# Minibinder mutations against a RusA-like endonuclease

The target is a bacterial Holliday junction resolvase RusA-like endonuclease.

Target sequence: MGHAAVLTHEIRAVIPGHPLTKGSMKCVGRRGRVAHVLLESDDSGAKARWRAFIADSTRRGWPAGQQAVKGQPLGADITFTLDRPKSHYGTGRNAGKVKAAYTAAFPVGHDTGDVDKLLRLVLDALQDGDVIPDDCAVVDTLARKRYVDATSAEPDVLGHPGVVIRLYPIEVPAP

Starting binder sequence: QEIPLSEEDQEKNRELAEEYYKKAEELLEEAKGKKDYRKIRYLKNMIDYIKENPVNPFKQKYPR

Predicted starting complex, target first:
């Protein structure tokens, strides 16, 4: 027997899906604007489904014996990769290519979600999946929003929407 | 300094990747029917990634 079931490695999880849920923006009778703002009109269910999908994925795929225990300090490094708006892509022979004006763009619009709220959902999902005992165990965290980019130099930016989660133990110095 | 998963964990990851693949294919057919070209693009990229990395939903390495 090696040791108790406790997180000892850095686990990197790649979970596909759309980190942004469709919003529950209410239609207020302005038809043109309504069409563009109803992206999340049923999204209370979408957030729950995304959370449950992450939890199910971690429950099923997380390495056996690498669950964090109560009192264990953790770091979480999480990268959200978001779909690009249509306007980022060219037309004609350049269809499917990101326009030069947008190659360095960051997802700053309200429709890309707040990074802290995206992070909270993931941490809740890790708790639901029994990977962490609760999110207060995370003492260091870094969260990033990015657009899809299959050629990115950043290792956790994906060519498709999804989330990359790195969870790792924080070494506690001996007294 | 990747640490290989156990055979059991590799199999669980393979099964999960297969489920992602099947779901992505279902969504791709729906997106094609709706001519949602942005969704078509990312679903094809996701399928390609899964095909190239069949045990890569989860990996482990020595910590920082």
């Amino acid at each position: 027997m090696g040791h108790a079931a406790v997180l000892t490695h850095e686990i990197r999880a790649v979970i596909p899906g759309h980190p942004l849920t469709k919003g529950s923006m209410k239609c207020v009778g302005r038809r043109g604007r309504v069409a563009h703002v109803l992206l999340e009109s049923d999204d209370s269910g979408a957030k729950a489904r995304w959370r449950a999908f992450i939890a199910d994925s971690t429950r099923r795929g997380w390495p056996a014996g690498q669950q964090a225990v109560k009192g264990q300090p953790l770091g979480a490094d999480i990268t959200f990769t978001l779909d690009r708006p249509k306007s980022h892509y060219g037309t004609g022979r350049n269809a499917g290519k990101v326009k030069a004006a947008y190659t360095a763009a960051f997802p700053v619009g309200h429709d890309t979600g707040d990074v802290d709220k995206l992070l909270r959902l993931v941490l809740d999902a890790l708790q639901d999946g029994d990977v962490i005992p609760d999110d207060c165990a995370v003492v260091d965290t870094l969260a990033r929003k990015r657009y899809v980019d299959a050629t990115s130099a950043e290792p956790d930016v994906l060519g498709h929407p999804g989330v990359v989660i790195r969870l790792y133990p924080i070494e506690v110095p001996a007294p | 300094q990747e640490i290989p998963l156990s055979e059991e964990d590799q199999e669980k990851n393979r099964e999960l990747a297969e489920e992602y693949y099947k779901k992505a294919e279902e969504l791709l057919e729906e997106a094609k029917g709706k001519k949602d070209y942005r969704k078509i693009r990312y679903l094809k990229n996701m399928i390609d990634y899964i095909k190239e990395n069949p045990v890569n939903p989860f990996k482990q390495k020595y910590p920082r």

All structures and binding effects here are computed predictions, not laboratory measurements.

## Mutant 1

Q: The binder's Ile3, in a loop, touches target His9, and its Tyr42, in helix 2, rests on target Pro161. What does p.Ile3Thr + p.Tyr42Phe do?

A: The calculation strongly disfavors it and finds no reliable binding pose. The smaller, polar threonine may cover His9 poorly, or the tyrosine hydroxyl may matter. The starting design remains the parent.

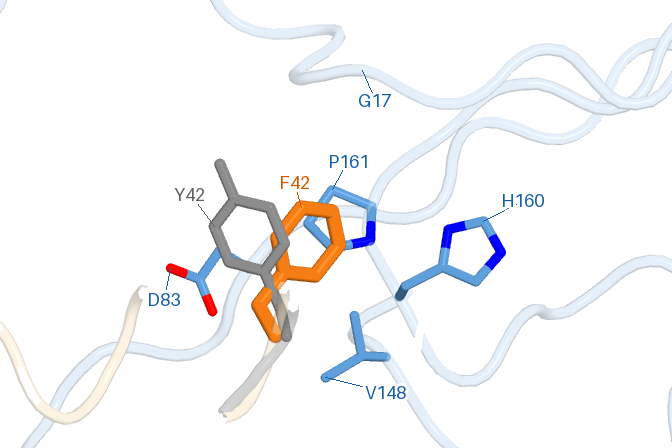
The p.Tyr42Phe site overlaid on the parent's pose, with the old side chain gray, the new one orange and target residues, including His160 and Pro161, blue. Dashes in these pictures mark polar contacts in a single prediction; the text counts only contacts that most of the models share.

## Mutant 2

Q: Binder Arg41, in helix 2, meets target Tyr89 and Gly96. The strand residue Phe58 sits among target Ala13, Ser57, Thr58, Gly61 and Trp62. How does p.Arg41Lys + p.Phe58Arg fare?

A: It falls far behind in the prediction, with no dependable pose. Putting a charge where an aromatic ring was enclosed is probably costly, though the lysine may contribute.

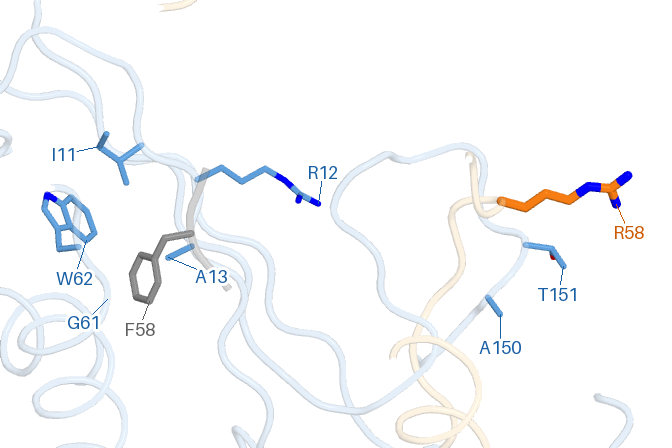
The p.Phe58Arg site overlaid on the parent's pose, near target Ala13, Gly61 and Trp62.

## Mutant 3

Q: Binder Glu15, in helix 1, has no lasting target contact, while Arg38, in helix 2, forms a salt bridge with target Asp83. What follows from p.Glu15Gln + p.Arg38Asn?

A: The prediction is about level, and the parent stays. Gln15 remains free, and Asn38 touches target Lys86. The salt bridge seems dispensable here, unless the two mutations offset each other.

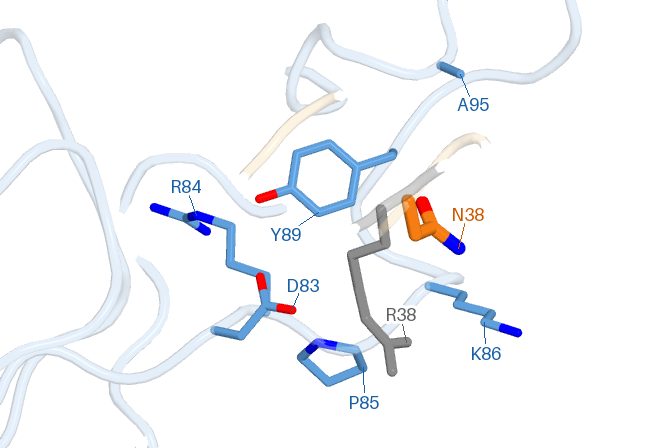
The p.Arg38Asn site with target Asp83 and Lys86.

## Mutant 4

Q: In binder helix 2, Met46 lies against target Pro16 and His160, and Arg41 against target Tyr89 and Gly96. What about p.Arg41Trp + p.Met46Ser?

A: This mutant comes out behind in the prediction. Trp41 retains only Gly96, and Ser46 only His160. Serine is probably too short to span methionine's patch, but either loss could be responsible.

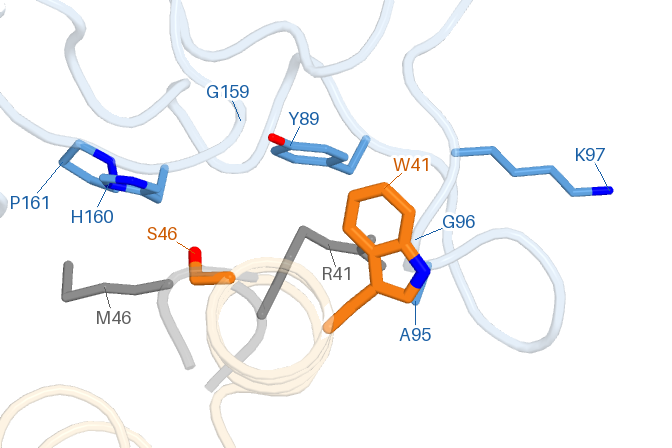
The p.Arg41Trp + p.Met46Ser sites with target Tyr89, Gly96 and His160.

## Mutant 5

Q: Binder Asn13, in helix 1, hydrogen-bonds to the backbone of target Gly61, and Arg38 pairs with target Asp83. Where does p.Asn13Arg + p.Arg38Gln land?

A: Far behind, by the calculation. Arg13 keeps the bond and reaches target Pro63. Gln38 hydrogen-bonds to target Asp83 and the Arg84 backbone, and touches Tyr89. However, binder Leu5, Gln60 and Lys61 lose contacts. Since position 38 tolerated another amide, the bulky Arg13 may be unsettling that region, though it is not tested alone.

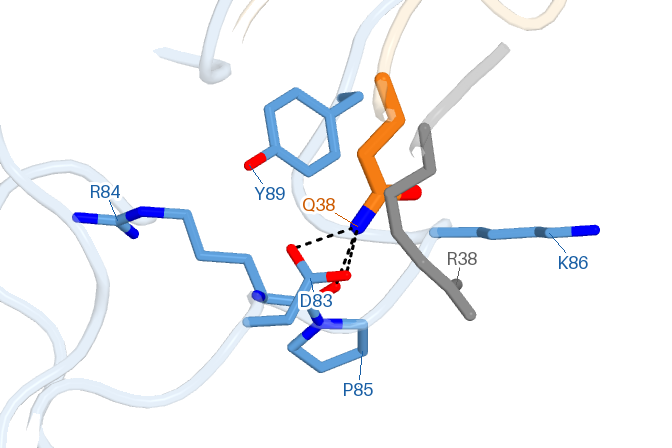
The p.Arg38Gln site with target Asp83, Arg84 and Tyr89.

## Mutant 6

Q: Binder Asn13 bonds to the target's Gly61 backbone, and Met46 covers target Pro16 and His160. What happens with p.Asn13Gln + p.Met46Asn?

A: The pair is heavily disfavored by the calculation, and no convincing pose emerges. Asparagine, like serine, may be too short and polar for position 46, but the longer Gln13 could share the blame.

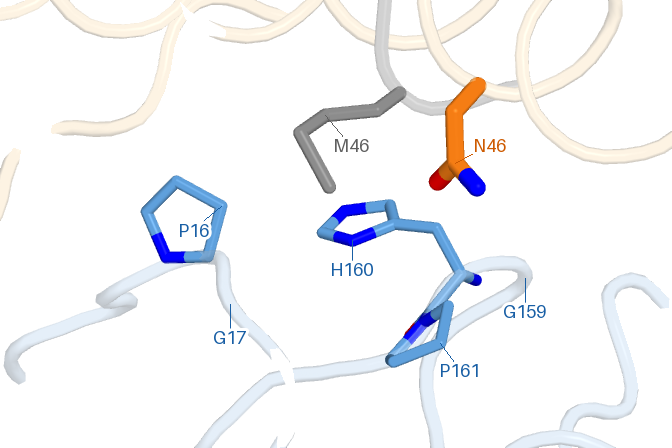
The p.Met46Asn site overlaid on the parent's pose, near target Pro16 and His160.

## Mutant 7

Q: In the binder's strand, Lys59 and Lys61 pair through their backbones with target Arg12 and Glu10, respectively. Lys61 also lies against Glu10 and forms a salt bridge with it, near the like-charged target Arg166. What does p.Lys59Ser + p.Lys61Arg bring?

A: It comes out ahead in the prediction and becomes the parent. Both positions keep their contacts. Binder Met46 gains target Pro161, while Asn13 loses its Gly61 bond and Gln60 leaves target Pro63. These contacts do not clearly explain the gain. Serine may ease repulsion beside Arg12, or arginine may suit Glu10 better.

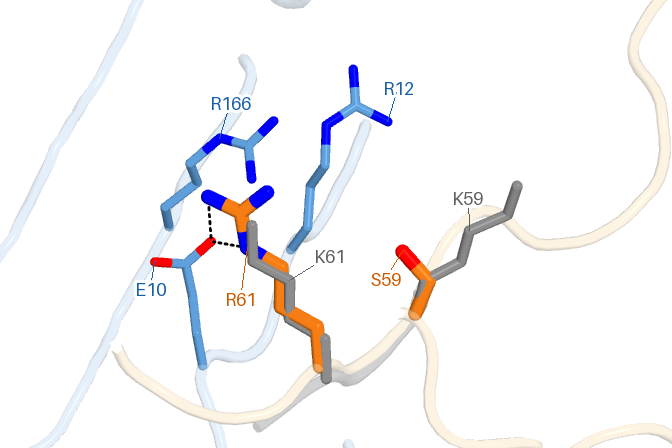
The p.Lys59Ser + p.Lys61Arg sites with target Glu10, Arg12 and Arg166.

## Mutant 8

Q: In helix 2 of this parent, Asn45 has no persistent target contact, and Tyr49 leans on target His160. How does p.Asn45Tyr + p.Tyr49Ile compare?

A: The prediction puts it far behind. Tyr45 only grazes target Ala150. Ile49 still meets His160, but binder Met46 loses target Pro16 and Pro161. Added bulk at 45 or the missing ring at 49 may change how the helix sits.

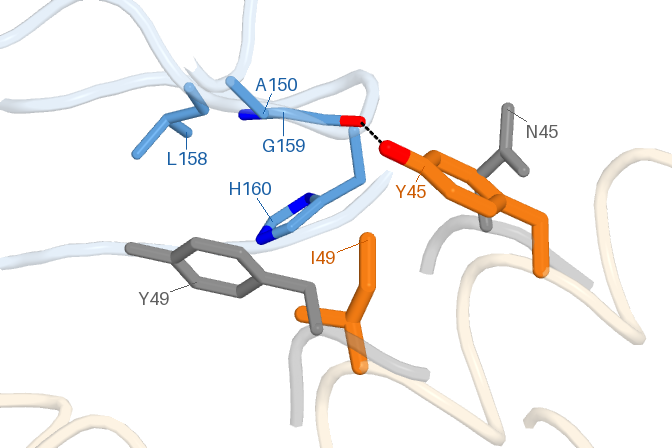
The p.Asn45Tyr + p.Tyr49Ile sites with target Ala150, Gly159 and His160.

## Mutant 9

Q: Binder Leu16, in helix 1, touches target Ser57, while Asn45 lacks a stable partner. What is the effect of p.Leu16Asp + p.Asn45Thr?

A: The calculation disfavors it sharply, leaving the pose uncertain. Aspartate replaces a nonpolar contact with a charge, and both new residues are poorer helix formers than leucine. Either mutation could be the cause.

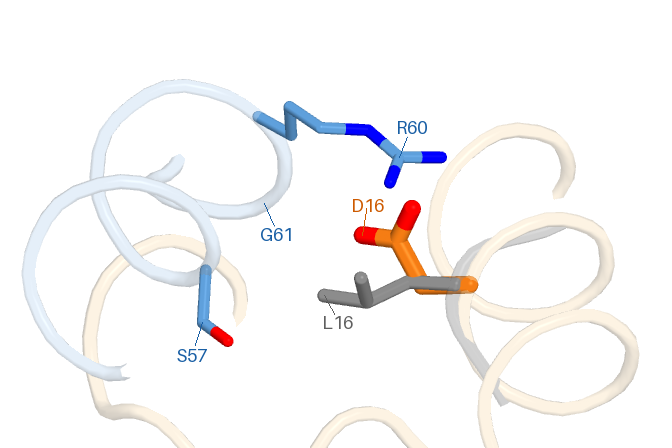
The p.Leu16Asp site overlaid on the parent's pose, near target Ser57, Arg60 and Gly61.

## Mutant 10

Q: Binder Phe58 nestles among target Ala13, Ser57, Thr58, Gly61 and Trp62. What does p.Phe58Leu do on its own?

A: It comes out behind in the prediction, and the pose moves. Leu58 loses that packing and makes a backbone bond with target Val14, while binder Pro57 and Ser59 lose their backbone bonds. New helix 2 hydrogen bonds to target His18 and Gly159 do not compensate. The ring probably fills this pocket and holds the strand in register, so nonpolar character alone is insufficient.

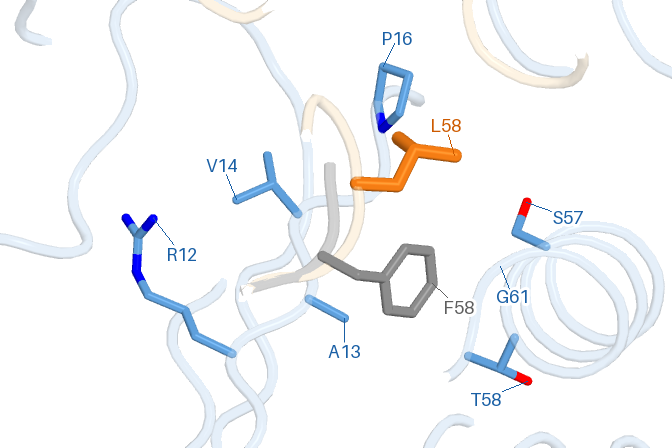
The p.Phe58Leu site with target Ala13, Val14, Thr58 and Gly61.

## Mutant 11

Q: Binder Met46 now contacts target Pro16, His160 and Pro161. How is p.Met46Arg received?

A: It is strongly disfavored by the calculation, with no trustworthy pose. Arginine has length, but brings a charge to a largely nonpolar surface. Together with the serine and asparagine mutants, this suggests that position 46 needs both reach and hydrophobicity.

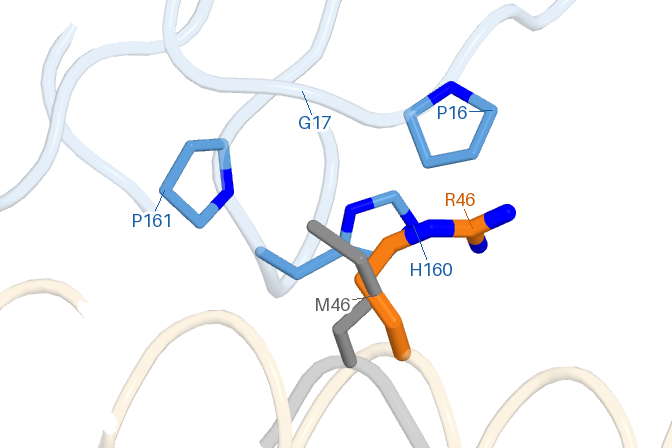
The p.Met46Arg site overlaid on the parent's pose, near target Pro16, His160 and Pro161.

## Mutant 12

Q: Binder Tyr49 rests against target His160. What comes of p.Tyr49Arg?

A: The mutant ends up far behind in the prediction, without a settled pose. An aromatic face probably suits the histidine better than a flexible, charged chain, which also fits the result for the pair containing Ile49.

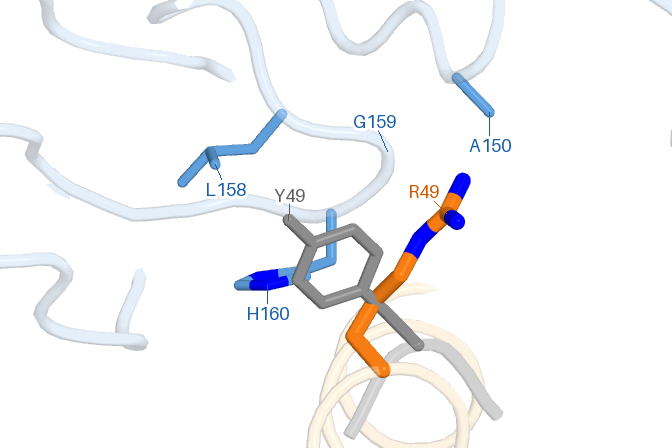
The p.Tyr49Arg site overlaid on the parent's pose, near target Gly159 and His160.

## Mutant 13

Q: Arg64, the binder's C-terminal residue, forms a salt bridge with target Glu10 but sits near target Arg166. What does p.Arg64Val change?

A: The calculation finds little difference, so the parent is kept. Val64 holds no consistent contact. Losing an attraction and a repulsion together may roughly cancel, and binder Arg61 already serves Glu10.

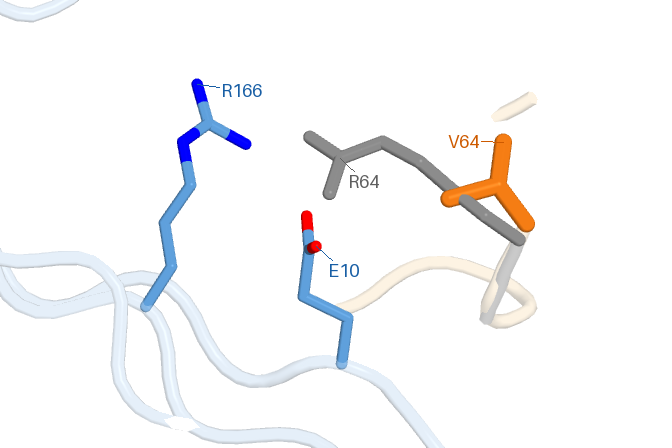
The p.Arg64Val site with target Glu10 and Arg166.

## Mutant 14

Q: In binder helix 1, Tyr20 packs against target Pro16 and Phe53 and hydrogen-bonds to target Ser57. Lys23 has no regular target contact. What about p.Tyr20Trp + p.Lys23Ala?

A: The calculation favors this pair, which becomes the parent. Trp20 gives up the hydrogen bond but packs against target Pro16, Val34, Phe53 and Ser57. Binder Ala23 and Glu19 also reach Val34, Leu16 meets target Arg60, and Asn13 regains its Gly61 bond, although Met46 loses Pro161. A broader ring beside a smaller neighbor plausibly lets the helix fit this hydrophobic patch more closely.

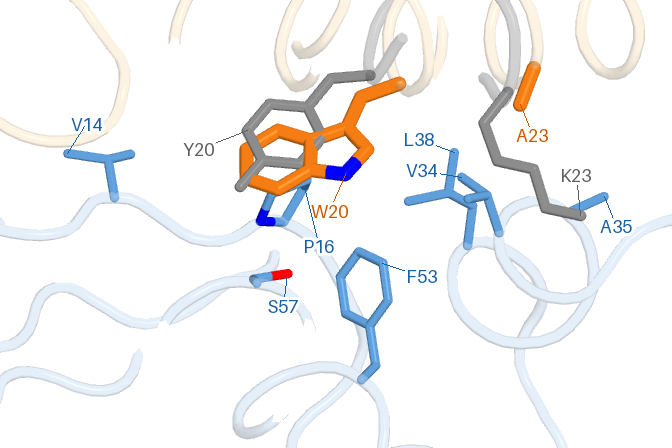
The p.Tyr20Trp + p.Lys23Ala sites with target Pro16, Val34, Phe53 and Ser57.

## Mutant 15

Q: Binder Ala23 touches target Val34. What happens with p.Ala23Leu?

A: It falls behind in the prediction. Leu23 reaches target Phe53 instead, binder Glu19 and Trp20 lose Val34, and Asn13 loses its bond. Helix 2 gains contacts with target Arg84 and Gly159, evidently too little to compensate. Leucine, like the earlier lysine, may leave too little room for Val34.

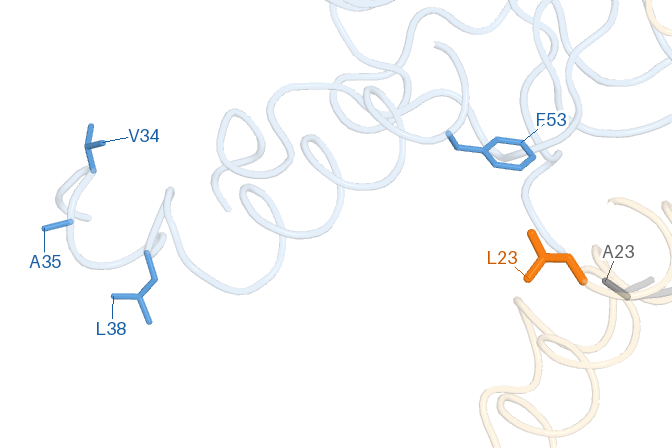
The p.Ala23Leu site with target Val34 and Phe53.

## Mutant 16

Q: Binder Trp20 spans target Pro16, Val34, Phe53 and Ser57. How does p.Trp20Met fare?

A: This mutant is disfavored by the calculation. Met20 keeps only Pro16 and Phe53. Elsewhere, binder Tyr49 trades target His160 for a hydrogen bond to Arg12, Arg41 engages target Gly96, and Arg64 loses a contact with target Tyr168. A slender, flexible chain probably cannot cover the patch as the broad indole does.

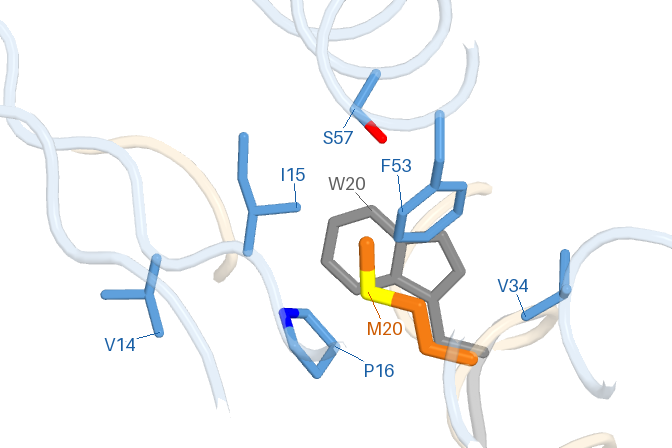
The p.Trp20Met site with target Pro16, Val34, Phe53 and Ser57.

## Mutant 17

Q: Binder Pro57, in the loop just before the strand, makes a backbone hydrogen bond with target Val14. What does p.Pro57Leu do?

A: It comes out ahead in the prediction and is carried forward. Leu57 keeps that bond. Binder Lys12 and Tyr42 gain hydrogen bonds to the backbones of target Trp62 and Glu40, respectively. Meanwhile, Asn13 loses its bond, Leu27 leaves target Leu38, and Glu19 nears the like-charged target Asp56. Removing proline's constraint may help the strand settle, but the local contacts do not explain the gain.

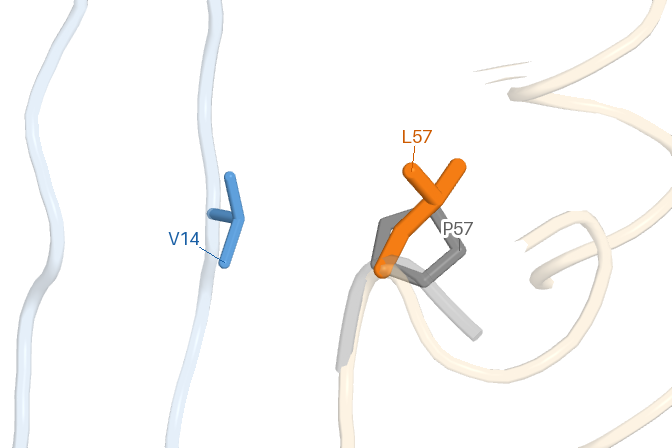
The p.Pro57Leu site with target Val14.

## The resulting design

The best design overall carries p.Tyr20Trp + p.Lys23Ala + p.Pro57Leu + p.Lys59Ser + p.Lys61Arg. It comes out far ahead of the start in the prediction, with a confidently modelled interface.

Final binder sequence: QEIPLSEEDQEKNRELAEEWYKAAEELLEEAKGKKDYRKIRYLKNMIDYIKENPVNLFSQRYPR

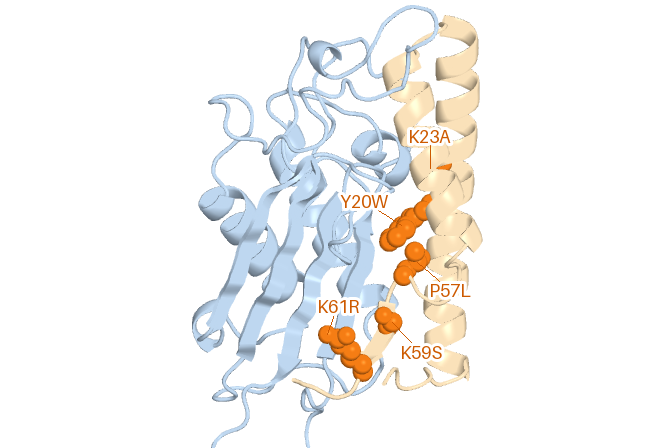
The whole final complex, with the target pale blue, the binder pale orange and side chains that differ from the start as orange spheres.

## What this target wants

The predictions favor a binder strand that pairs with target Glu10, Arg12 and Val14, anchored by Phe58 in the pocket beside target Trp62. Leucine is preferred to proline at binder position 57, and Ser59 with Arg61 is favored as a pair.

On helix 1, they favor a broad aromatic at position 20 against target Pro16, Val34 and Phe53, with a small residue at 23. On helix 2, they favor long, nonpolar Met46 and aromatic Tyr49 around target His160. The salt bridges from binder positions 38 and 64 appear less important.

The calculations argue against charge at binder positions 46, 49 and probably 58, smaller replacements for Trp20 or Phe58, and bulk at 23. Short polar residues at 46, longer residues at 13 and aspartate at 16 also look unfavorable, though these were tried only alongside other mutations.